# Nanobody variants against a bacterial plasmid stabilization system protein

The target was a bacterial plasmid stabilization system protein.

Target sequence: MEFHIELTELALEMIGAIKDRREQQGIIHRIQKLKREPLQQGKPLTGDLKGLYSVRAVGQRYRVVYQVKSEKIIVVVVGVGRRKEGDKKDVYTLLKKLLERPDG

Starting nanobody (numbered sequentially, not by an antibody scheme): EVKLVESGGGLVQPGGSLRLSCAASGGGFSVFQMGWYRQTPGKQRDLVADIMGNGTTNYGDSVKGRFTISRDNTKNTVYLQMNSLKPEDTAVYYCAREDLRYWISSANPYYYWGQGTQVTVSS

A model of the two together, with the target as the first chain:
């Protein structure tokens, strides 16, 4: 069963900001793999990001953060970015801040 | 809406030069990969050159060393400088811009295309 992949505007902006062409291509390739068995690929996130999943991309440098809408057979990519624990530019830190705002 | 408008084509003698321009509208020009393709009747569009937002370039083998792609992000314009033109460079030249949603579904980044500009190299 193949899921349809959708991206939020934020995810599109995050992917578009990646300056290394090979890294961008690798992230696109990793997202394409989420068409099949998206719940078996990623780890579930906790806390402020509960209900989302993440997978590694481009080695361990990037994370693709997504939601699975199983009833609609859709994967929604909500963010993409570097994993740098403790850094304010860390993808999880950025997503936590953006998801705290009521208007998005 | 994204619109791409090519200009600068024309008739030129072998060994001559032309400079193509592609004016882009729509947001985010500086982050999107842009490309030039060319097509002769009955054939597929061939990559001539592409350029990432960061300026990284890539060229088709037949034009490497003779053509130069560049971009001006303040003018939302990509250029193709064509030197040492040969009759085999005769084609319609198309400007293209990527779309990330399209790329995820199709393995090809280029969704937006201009209408093309004719380049004819003939003595």
């Amino acid at each position: 069963m193949e899921f349809h992949i959708e991206l939020t505007e934020l995810a599109l902006e995050m992917i578009g900001a990646i300056k290394d062409r090979r890294e961008q291509q690798g992230i696109i390739h990793r997202i394409q793999k989420l068409k099949r068995e998206p719940l078996q690929q990623g780890k579930p996130l906790t806390g402020d990001l509960k209900g989302l999943y993440s997978v590694r991309a481009v080695g361990q440098r990037y994370r693709v953060v997504y939601q699975v809408k199983s009833e609609k057979i859709i994967v929604v990519v909500v963010g993409v970015g570097r994993r740098k624990e403790g850094d304010k530019k860390d993808v999880y830190t950025l997503l936590k801040k953006l998801l705290e705002r009521p208007d998005g | 809406e994204v619109k791409l408008v090519e200009s600068g084509g024309g008739l030129v003698q072998p060994g001559g030069s032309l400079r193509l321009s592609c004016a882009a509208s729509g947001g985010g020009f500086s982050v999107f990969q842009m490309g030039w393709y060319r097509q002769t009747p009955g054939k597929q569009r061939d990559l001539v050159a592409d350029i990432m937002g960061n300026g990284t370039t890539n060229y088709g083998d037949s034009v490497k060393g003779r053509f130069t792609i560049s971009r001006d992000n303040t003018k939302n314009t990509v250029y193709l400088q064509m030197n040492s033109l040969k009759p085999e460079d005769t084609a319609v030249y198309y400007c293209a811009r990527e779309d990330l949603r399209y790329w995820i579904s199709s393995a090809n980044p280029y969704y937006y295309w201009g209408q093309g500009t004719q380049v004819t190299v003939s003595s």

All structures and changes in binding described here were computed, not measured.

## 1. I104D

I104D was predicted to weaken binding greatly. In the binder's CDR3, Ile104 had rested against target Ile5, Leu7, Ile28 and Ile31, its backbone hydrogen-bonded to Gln32. The variant could not be placed reliably, probably because burying a carboxylate in this hydrophobic patch is costly.

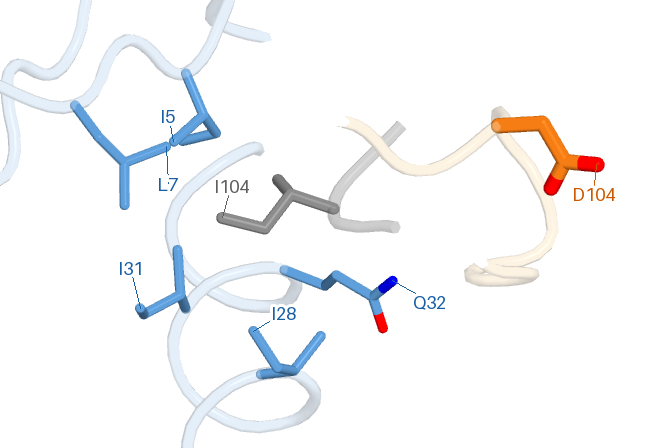
I104D overlaid on the earlier pose, with the old side chain gray, the new one orange, and target Ile5, Leu7, Ile28, Ile31 and Gln32 blue. These views use one predicted model apiece and draw its polar contacts as dashes; the description keeps to bonds found in a majority of the models.

## 2. W103S

With W103S, predicted affinity fell sharply. Trp103 in CDR3 had lain along the target helix bearing Gln24, Gln25 and Ile28. Serine likely covered too little of that surface, and no dependable complex emerged.

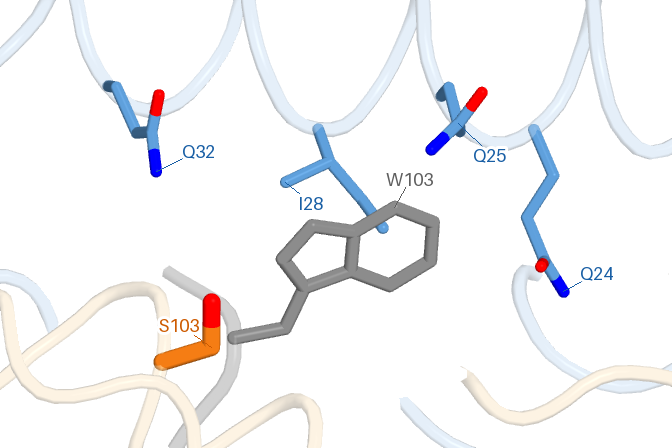
W103S beside target Gln24, Gln25, Ile28 and Gln32.

## 3. R101G/W103S/A107L

R101G/W103S/A107L was computed to be highly unfavorable. Binder Arg101 had formed a salt bridge with target Glu9 and a hydrogen bond to the Leu7 backbone, while binder Ala107 had no stable partner. The variant's pose was uncertain. Since W103S alone had been very costly, the other mutations could not be judged.

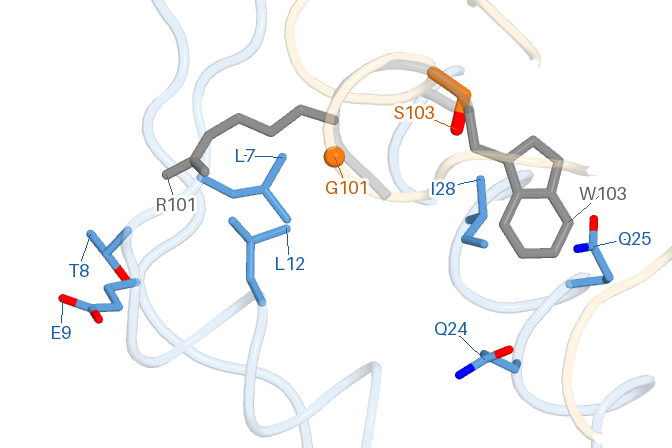
R101G and W103S with target Leu7, Glu9, Leu12, Gln24, Gln25 and Ile28.

## 4. L100F

L100F raised predicted affinity substantially and gave the new working design. Leu100 in CDR3 had touched target Leu12 and Ile15; phenylalanine kept both and also reached Gly16, Gln24 and Ile28. The larger ring apparently filled the space between these helical segments better. Elsewhere, binder Gln33 gained contact with target Arg21, and binder Met52 with target Lys19.

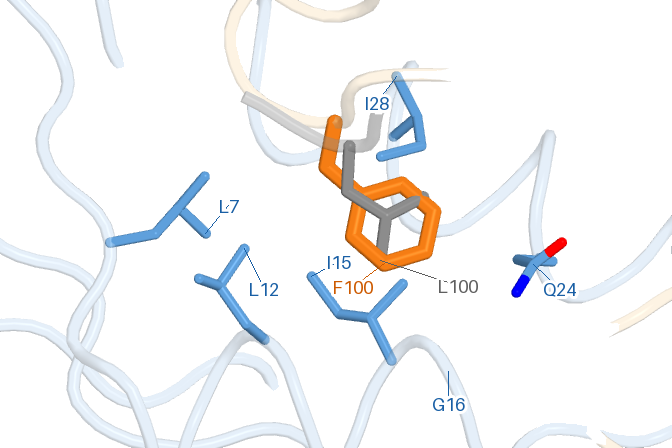
L100F among target Leu7, Leu12, Ile15, Gly16, Gln24 and Ile28.

## 5. N54S/E98S/A107G

N54S/E98S/A107G was predicted to strengthen binding and was carried forward. Ser54 in CDR2 stayed against target Lys19 and added a hydrogen bond to the Ile18 backbone. Target Arg21 lost its salt bridge to binder Glu98 and its packing with binder Gln33 and Trp103, but paired with binder Asp50. Binder Thr56 gained a hydrogen bond to the target's Lys19 backbone, and binder Gly107 grazed target Gln32. No single mutation could be credited.

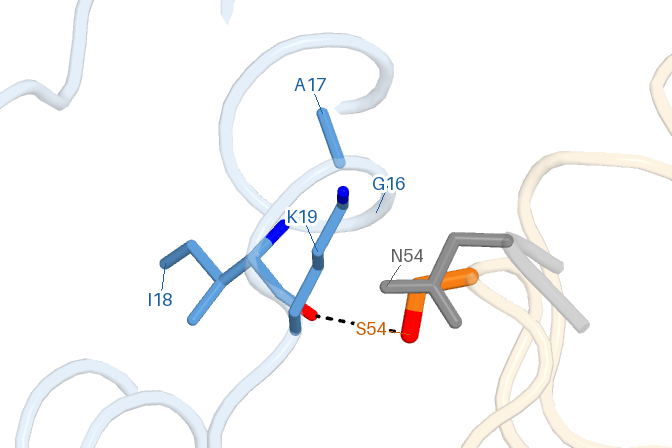
N54S beside target Gly16, Ala17, Ile18 and Lys19.

## 6. W103L/I104D

Predicted affinity fell with W103L/I104D. Binder Leu103 touched target Gln32 but lacked tryptophan's contacts with Gln25 and Ile28. Binder Asp104 held neither the hydrophobic patch nor the backbone hydrogen bonds to target Gln32 and Lys35. The neighboring Arg101 and Ser105 also lost hydrogen bonds, suggesting that this stretch of CDR3 had loosened.

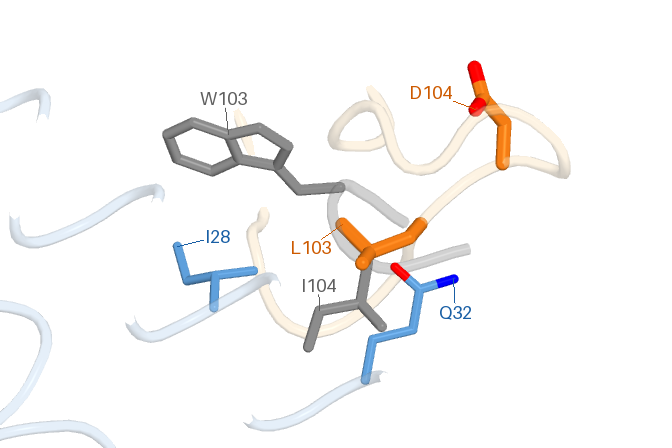
W103L/I104D near target Ile28 and Gln32, with the previous binder overlaid on the new pose.

## 7. R101W/I104W

R101W/I104W was computed to be strongly unfavorable. It replaced binder Arg101, which had hydrogen-bonded to the target's Leu7 backbone, and binder Ile104 in the hydrophobic patch. No reliable pose resulted. Tryptophan may have been too bulky at either site.

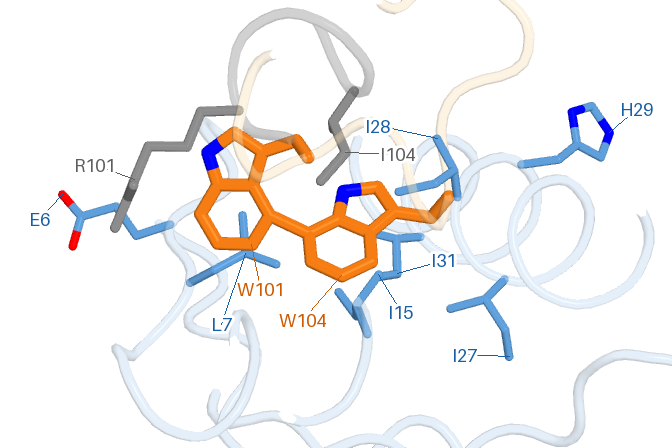
R101W/I104W overlaid on the earlier pose, near target Glu6, Leu7, Ile15, Ile28 and Ile31.

## 8. N58I/F100Q

N58I/F100Q brought a large drop in predicted affinity. Asn58 in CDR2 had only brushed target Arg21, whereas binder Phe100 had sat against target Leu12, Ile15, Gly16 and Gln24. The complex could not be modelled with confidence. Exchanging the ring for a polar amide was the likelier cause, though it was not tested alone.

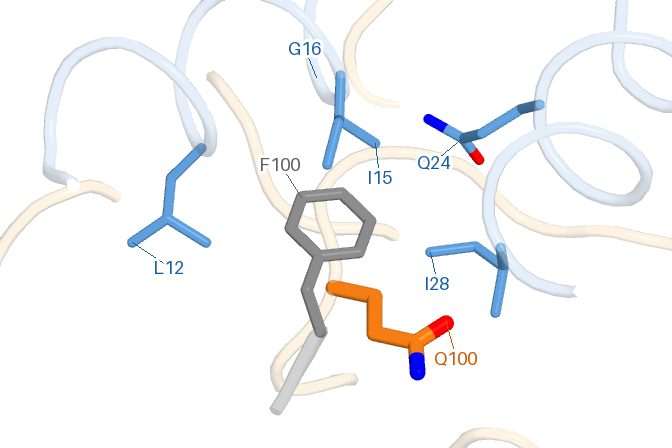
F100Q on the earlier pose, with target Leu12, Ile15, Gly16, Gln24 and Ile28.

## 9. D50Y/T56N

D50Y/T56N was predicted to weaken binding markedly. In CDR2, Tyr50 leaned on target Arg21 but could not replace aspartate's salt bridge. Binder Asn56 kept the hydrogen bond to the target's Lys19 backbone but lacked threonine's backbone bond to Arg21. Poorer pairing with that arginine plausibly explained the loss.

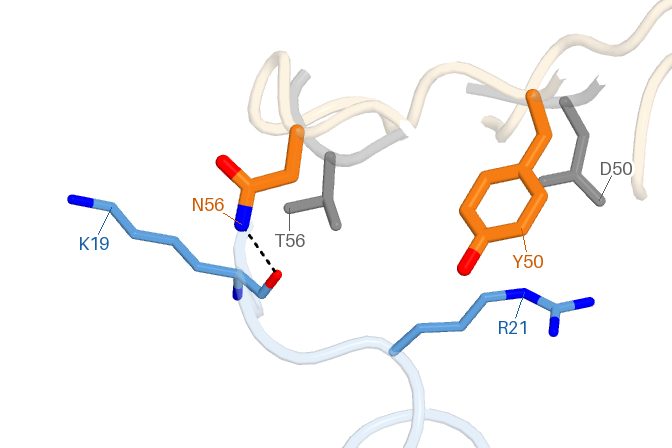
D50Y/T56N beside target Lys19 and Arg21.

## 10. D50Y/M52N/I104T

With D50Y/M52N/I104T, predicted affinity fell steeply. Binder Asp50 had paired with target Arg21, binder Met52 had covered target Asp20, Arg21 and Gln24, and binder Ile104 had occupied the hydrophobic patch. With both CDR2 and CDR3 altered and no trustworthy pose, the loss could not be apportioned.

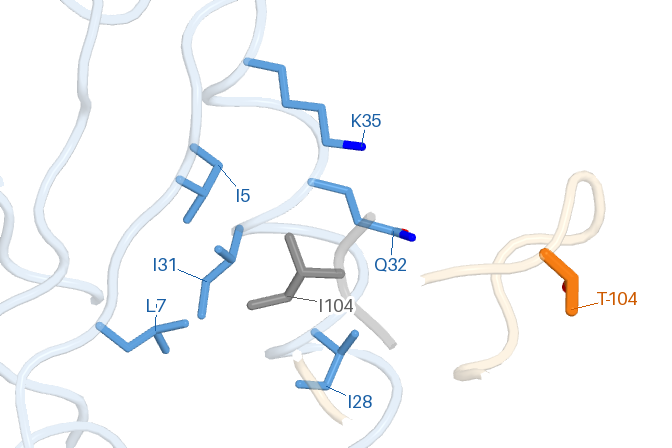
I104T on the earlier pose, with target Ile5, Leu7, Ile28, Ile31, Gln32 and Lys35.

## 11. S54W/F100N/W103Q

S54W/F100N/W103Q was computed to be very unfavorable. Amides replaced the CDR3 rings that had covered the target's helices, and a bulky indole replaced binder Ser54 beside target Ile18 and Lys19. The variant found no convincing placement; lost packing and crowding could both have contributed.

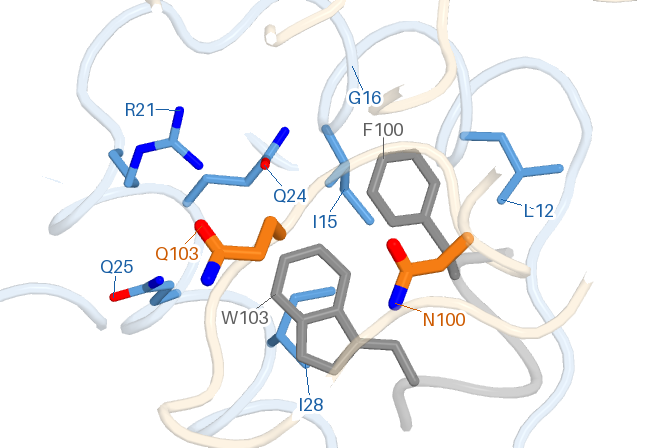
F100N and W103Q on the earlier pose, near target Leu12, Ile15, Gln24, Gln25 and Ile28.

## 12. N58R/F100S

N58R/F100S lowered predicted affinity greatly. Binder Ser100 was presumably too small and polar to span target Leu12, Ile15 and Gln24 as phenylalanine had. Binder Arg58 may also have repelled target Arg21, but the pose was too uncertain to tell.

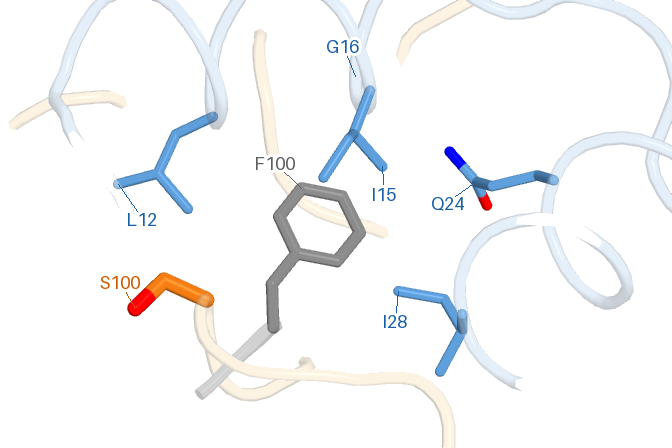
F100S on the earlier pose, with target Leu12, Ile15, Gly16, Gln24 and Ile28.

## 13. V31I/W103L/I104D

V31I/W103L/I104D was predicted to weaken binding. In CDR1, Val31 had touched target Glu13, and isoleucine met Leu12 instead. Binder Leu103 reached target Ile28 and Gln32, but binder Asp104 again had no lasting contact. The resemblance to variant 6 suggested that V31I offered little compensation.

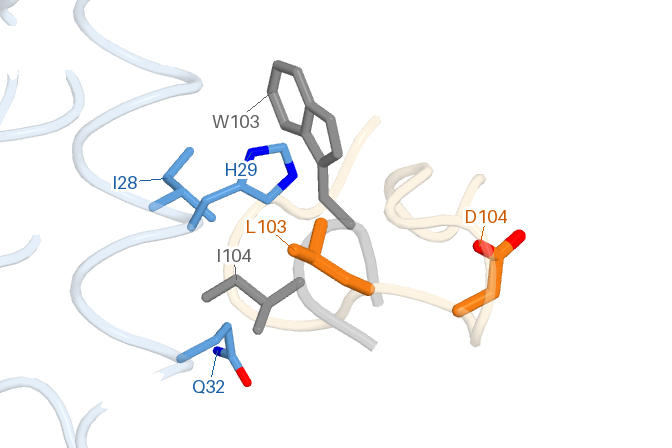
W103L and I104D near target Ile28, His29 and Gln32, with the previous binder overlaid on the new pose.

## 14. D50E/S54Y

Predicted affinity fell heavily with D50E/S54Y. Binder Glu50 preserved the salt bridge to target Arg21, while binder Tyr54 stayed against target Lys19 but lost the hydrogen bond to the Ile18 backbone. Larger side chains may have fitted poorly here, although the contacts did not fully explain so large a loss.

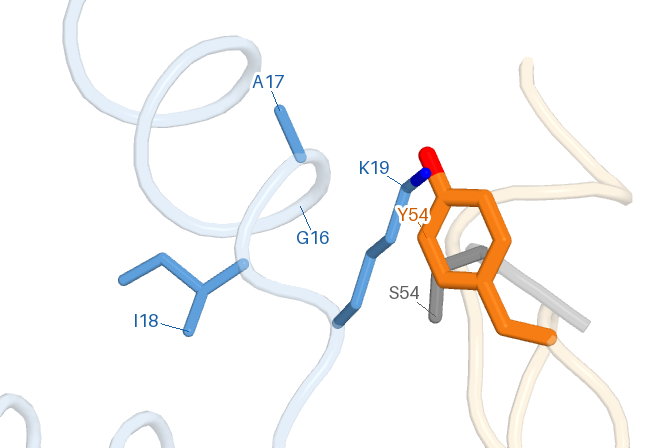
S54Y beside target Gly16, Ala17, Ile18 and Lys19.

## 15. T56D/F100W/G107R

T56D/F100W/G107R was computed to be severely unfavorable. Binder Thr56 had hydrogen-bonded to target Lys19 and Arg21, and binder Gly107 had skimmed target Gln32. No credible pose was obtained. Tryptophan may have overfilled the site of binder Phe100, but either new charge could also have been responsible.

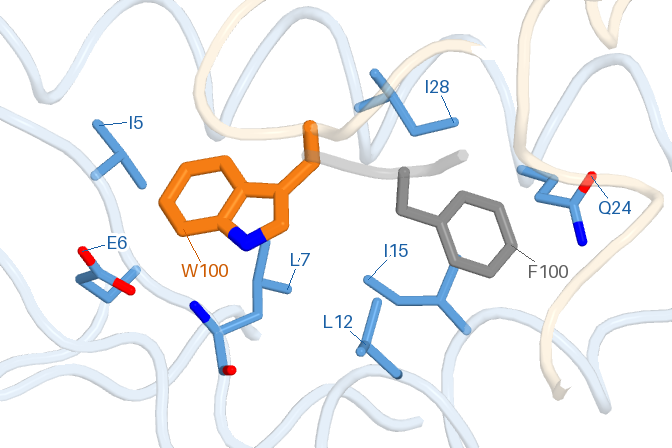
F100W among target Ile5, Leu7, Leu12, Ile15, Gln24 and Ile28.

## 16. S98E/Y111K

Predicted affinity rose with S98E/Y111K, and both CDR3 mutations entered the working design. Binder Ser98 had made no stable contact, and the restored glutamate only grazed target Gln24. Neither tyrosine nor lysine at 111 engaged the target steadily. Binder Arg101 gained packing against target Leu7, but the contacts left the improvement largely unexplained; an effect on loop shape was possible.

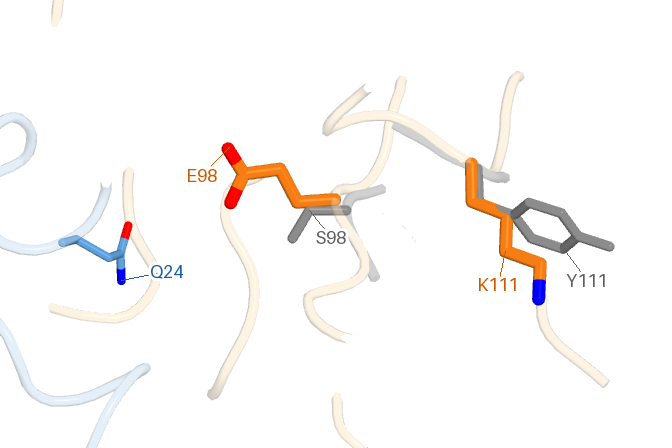
S98E/Y111K with target Gln24.

## 17. Q33H/R101T

Q33H/R101T was computed to be unfavorable. In CDR1, His33 stayed against target Arg21 without glutamine's hydrogen bond. Binder Thr101 only brushed target Ile5 and Leu7, whereas arginine had bonded to the Leu7 backbone and lain along Leu7 and Leu12. Either loss could have mattered.

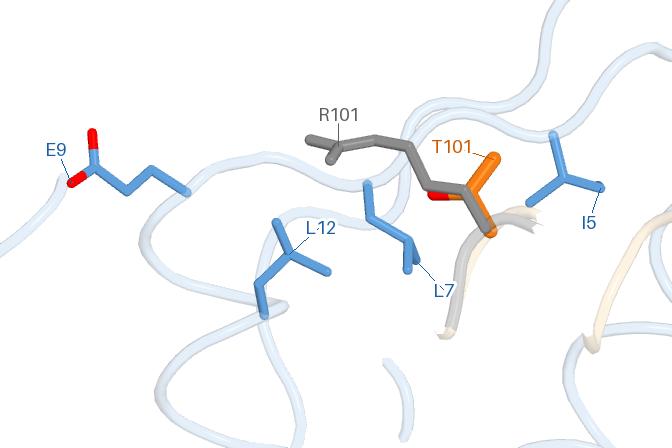
R101T near target Ile5, Leu7, Glu9 and Leu12.

## 18. Q33A/I104D

Q33A/I104D was predicted to weaken binding greatly. Binder Ala33 lost the hydrogen bond to target Arg21 and scarcely reached it. Binder Asp104 again left the hydrophobic patch, and binder Arg101 lost its bond to target Leu7, consistent with the charge displacing CDR3.

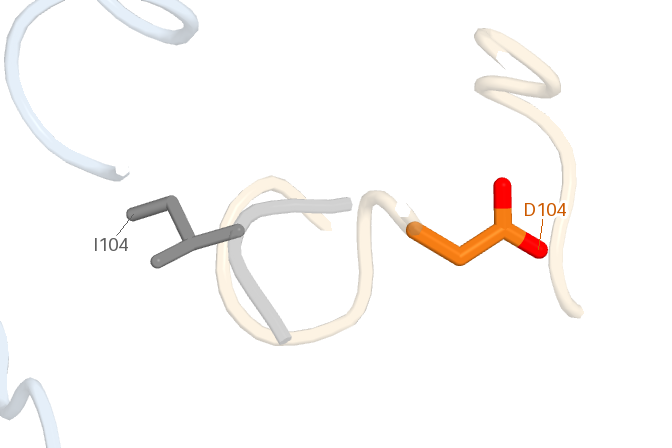
I104D with the previous binder overlaid on the new pose and no target residue near enough to draw.

## 19. T56N

T56N left predicted affinity essentially unchanged, and the working design kept threonine. Both polar residues hydrogen-bonded to the backbone of target Lys19. Although the background differed, this pointed to D50Y as the main liability in variant 9.

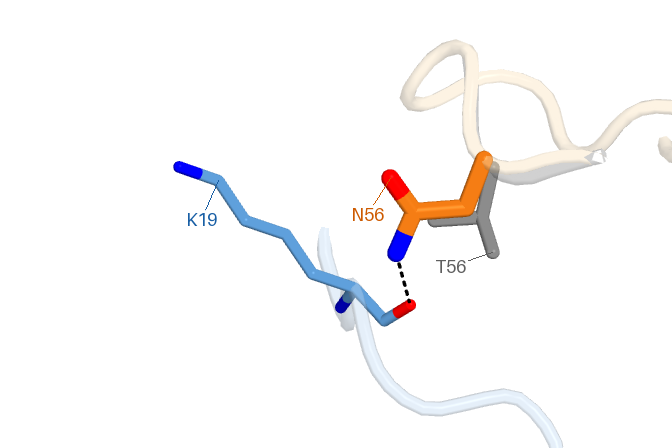
T56N beside target Lys19.

## The resulting design and what the predictions favor

Variant 16 was the best design, with predicted affinity far above that of the start. It carried N54S/L100F/A107G/Y111K, with position 98 back at glutamate.

Final sequence: EVKLVESGGGLVQPGGSLRLSCAASGGGFSVFQMGWYRQTPGKQRDLVADIMGSGTTNYGDSVKGRFTISRDNTKNTVYLQMNSLKPEDTAVYYCAREDFRYWISSGNPYKYWGQGTQVTVSS

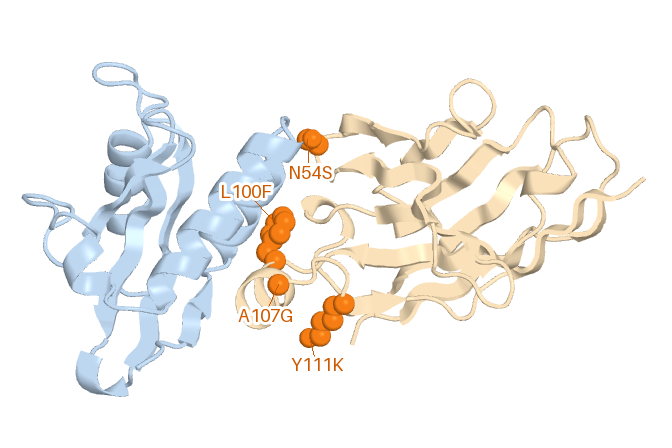
The final complex, with the target pale blue, the binder pale orange and the side chains that differ from the start as orange spheres.

The predictions favor a hydrophobic CDR3 face. At binder position 100, phenylalanine suited the space among target Leu12, Ile15, Gly16, Gln24 and Ile28, and was the only gain isolated by a single mutation. Position 103 favored tryptophan's broad ring over target Gln25 and Ile28. Position 104 favored isoleucine against target Ile5, Leu7, Ile28 and Ile31, with the backbone of binder residues 103 to 105 hydrogen-bonded to target Gln32 and Lys35.

Around that core, they favor a long Arg101 reaching the target's Leu7 backbone, Gln33 hydrogen-bonding to target Arg21, and a flexible Met52 across target Lys19 to Arg21. Beside target Lys19, they favor a small serine at binder position 54 and either threonine or asparagine at 56. Binder Asp50 appears worth keeping, although its salt bridge was not seen in every model, including the final one.

They argue most directly against aspartate at binder position 104 and serine at 103. Polar residues or tryptophan at 100, threonine or tryptophan at 104, and larger side chains at 50 or 54 also look unfavorable, but were tested only alongside other mutations.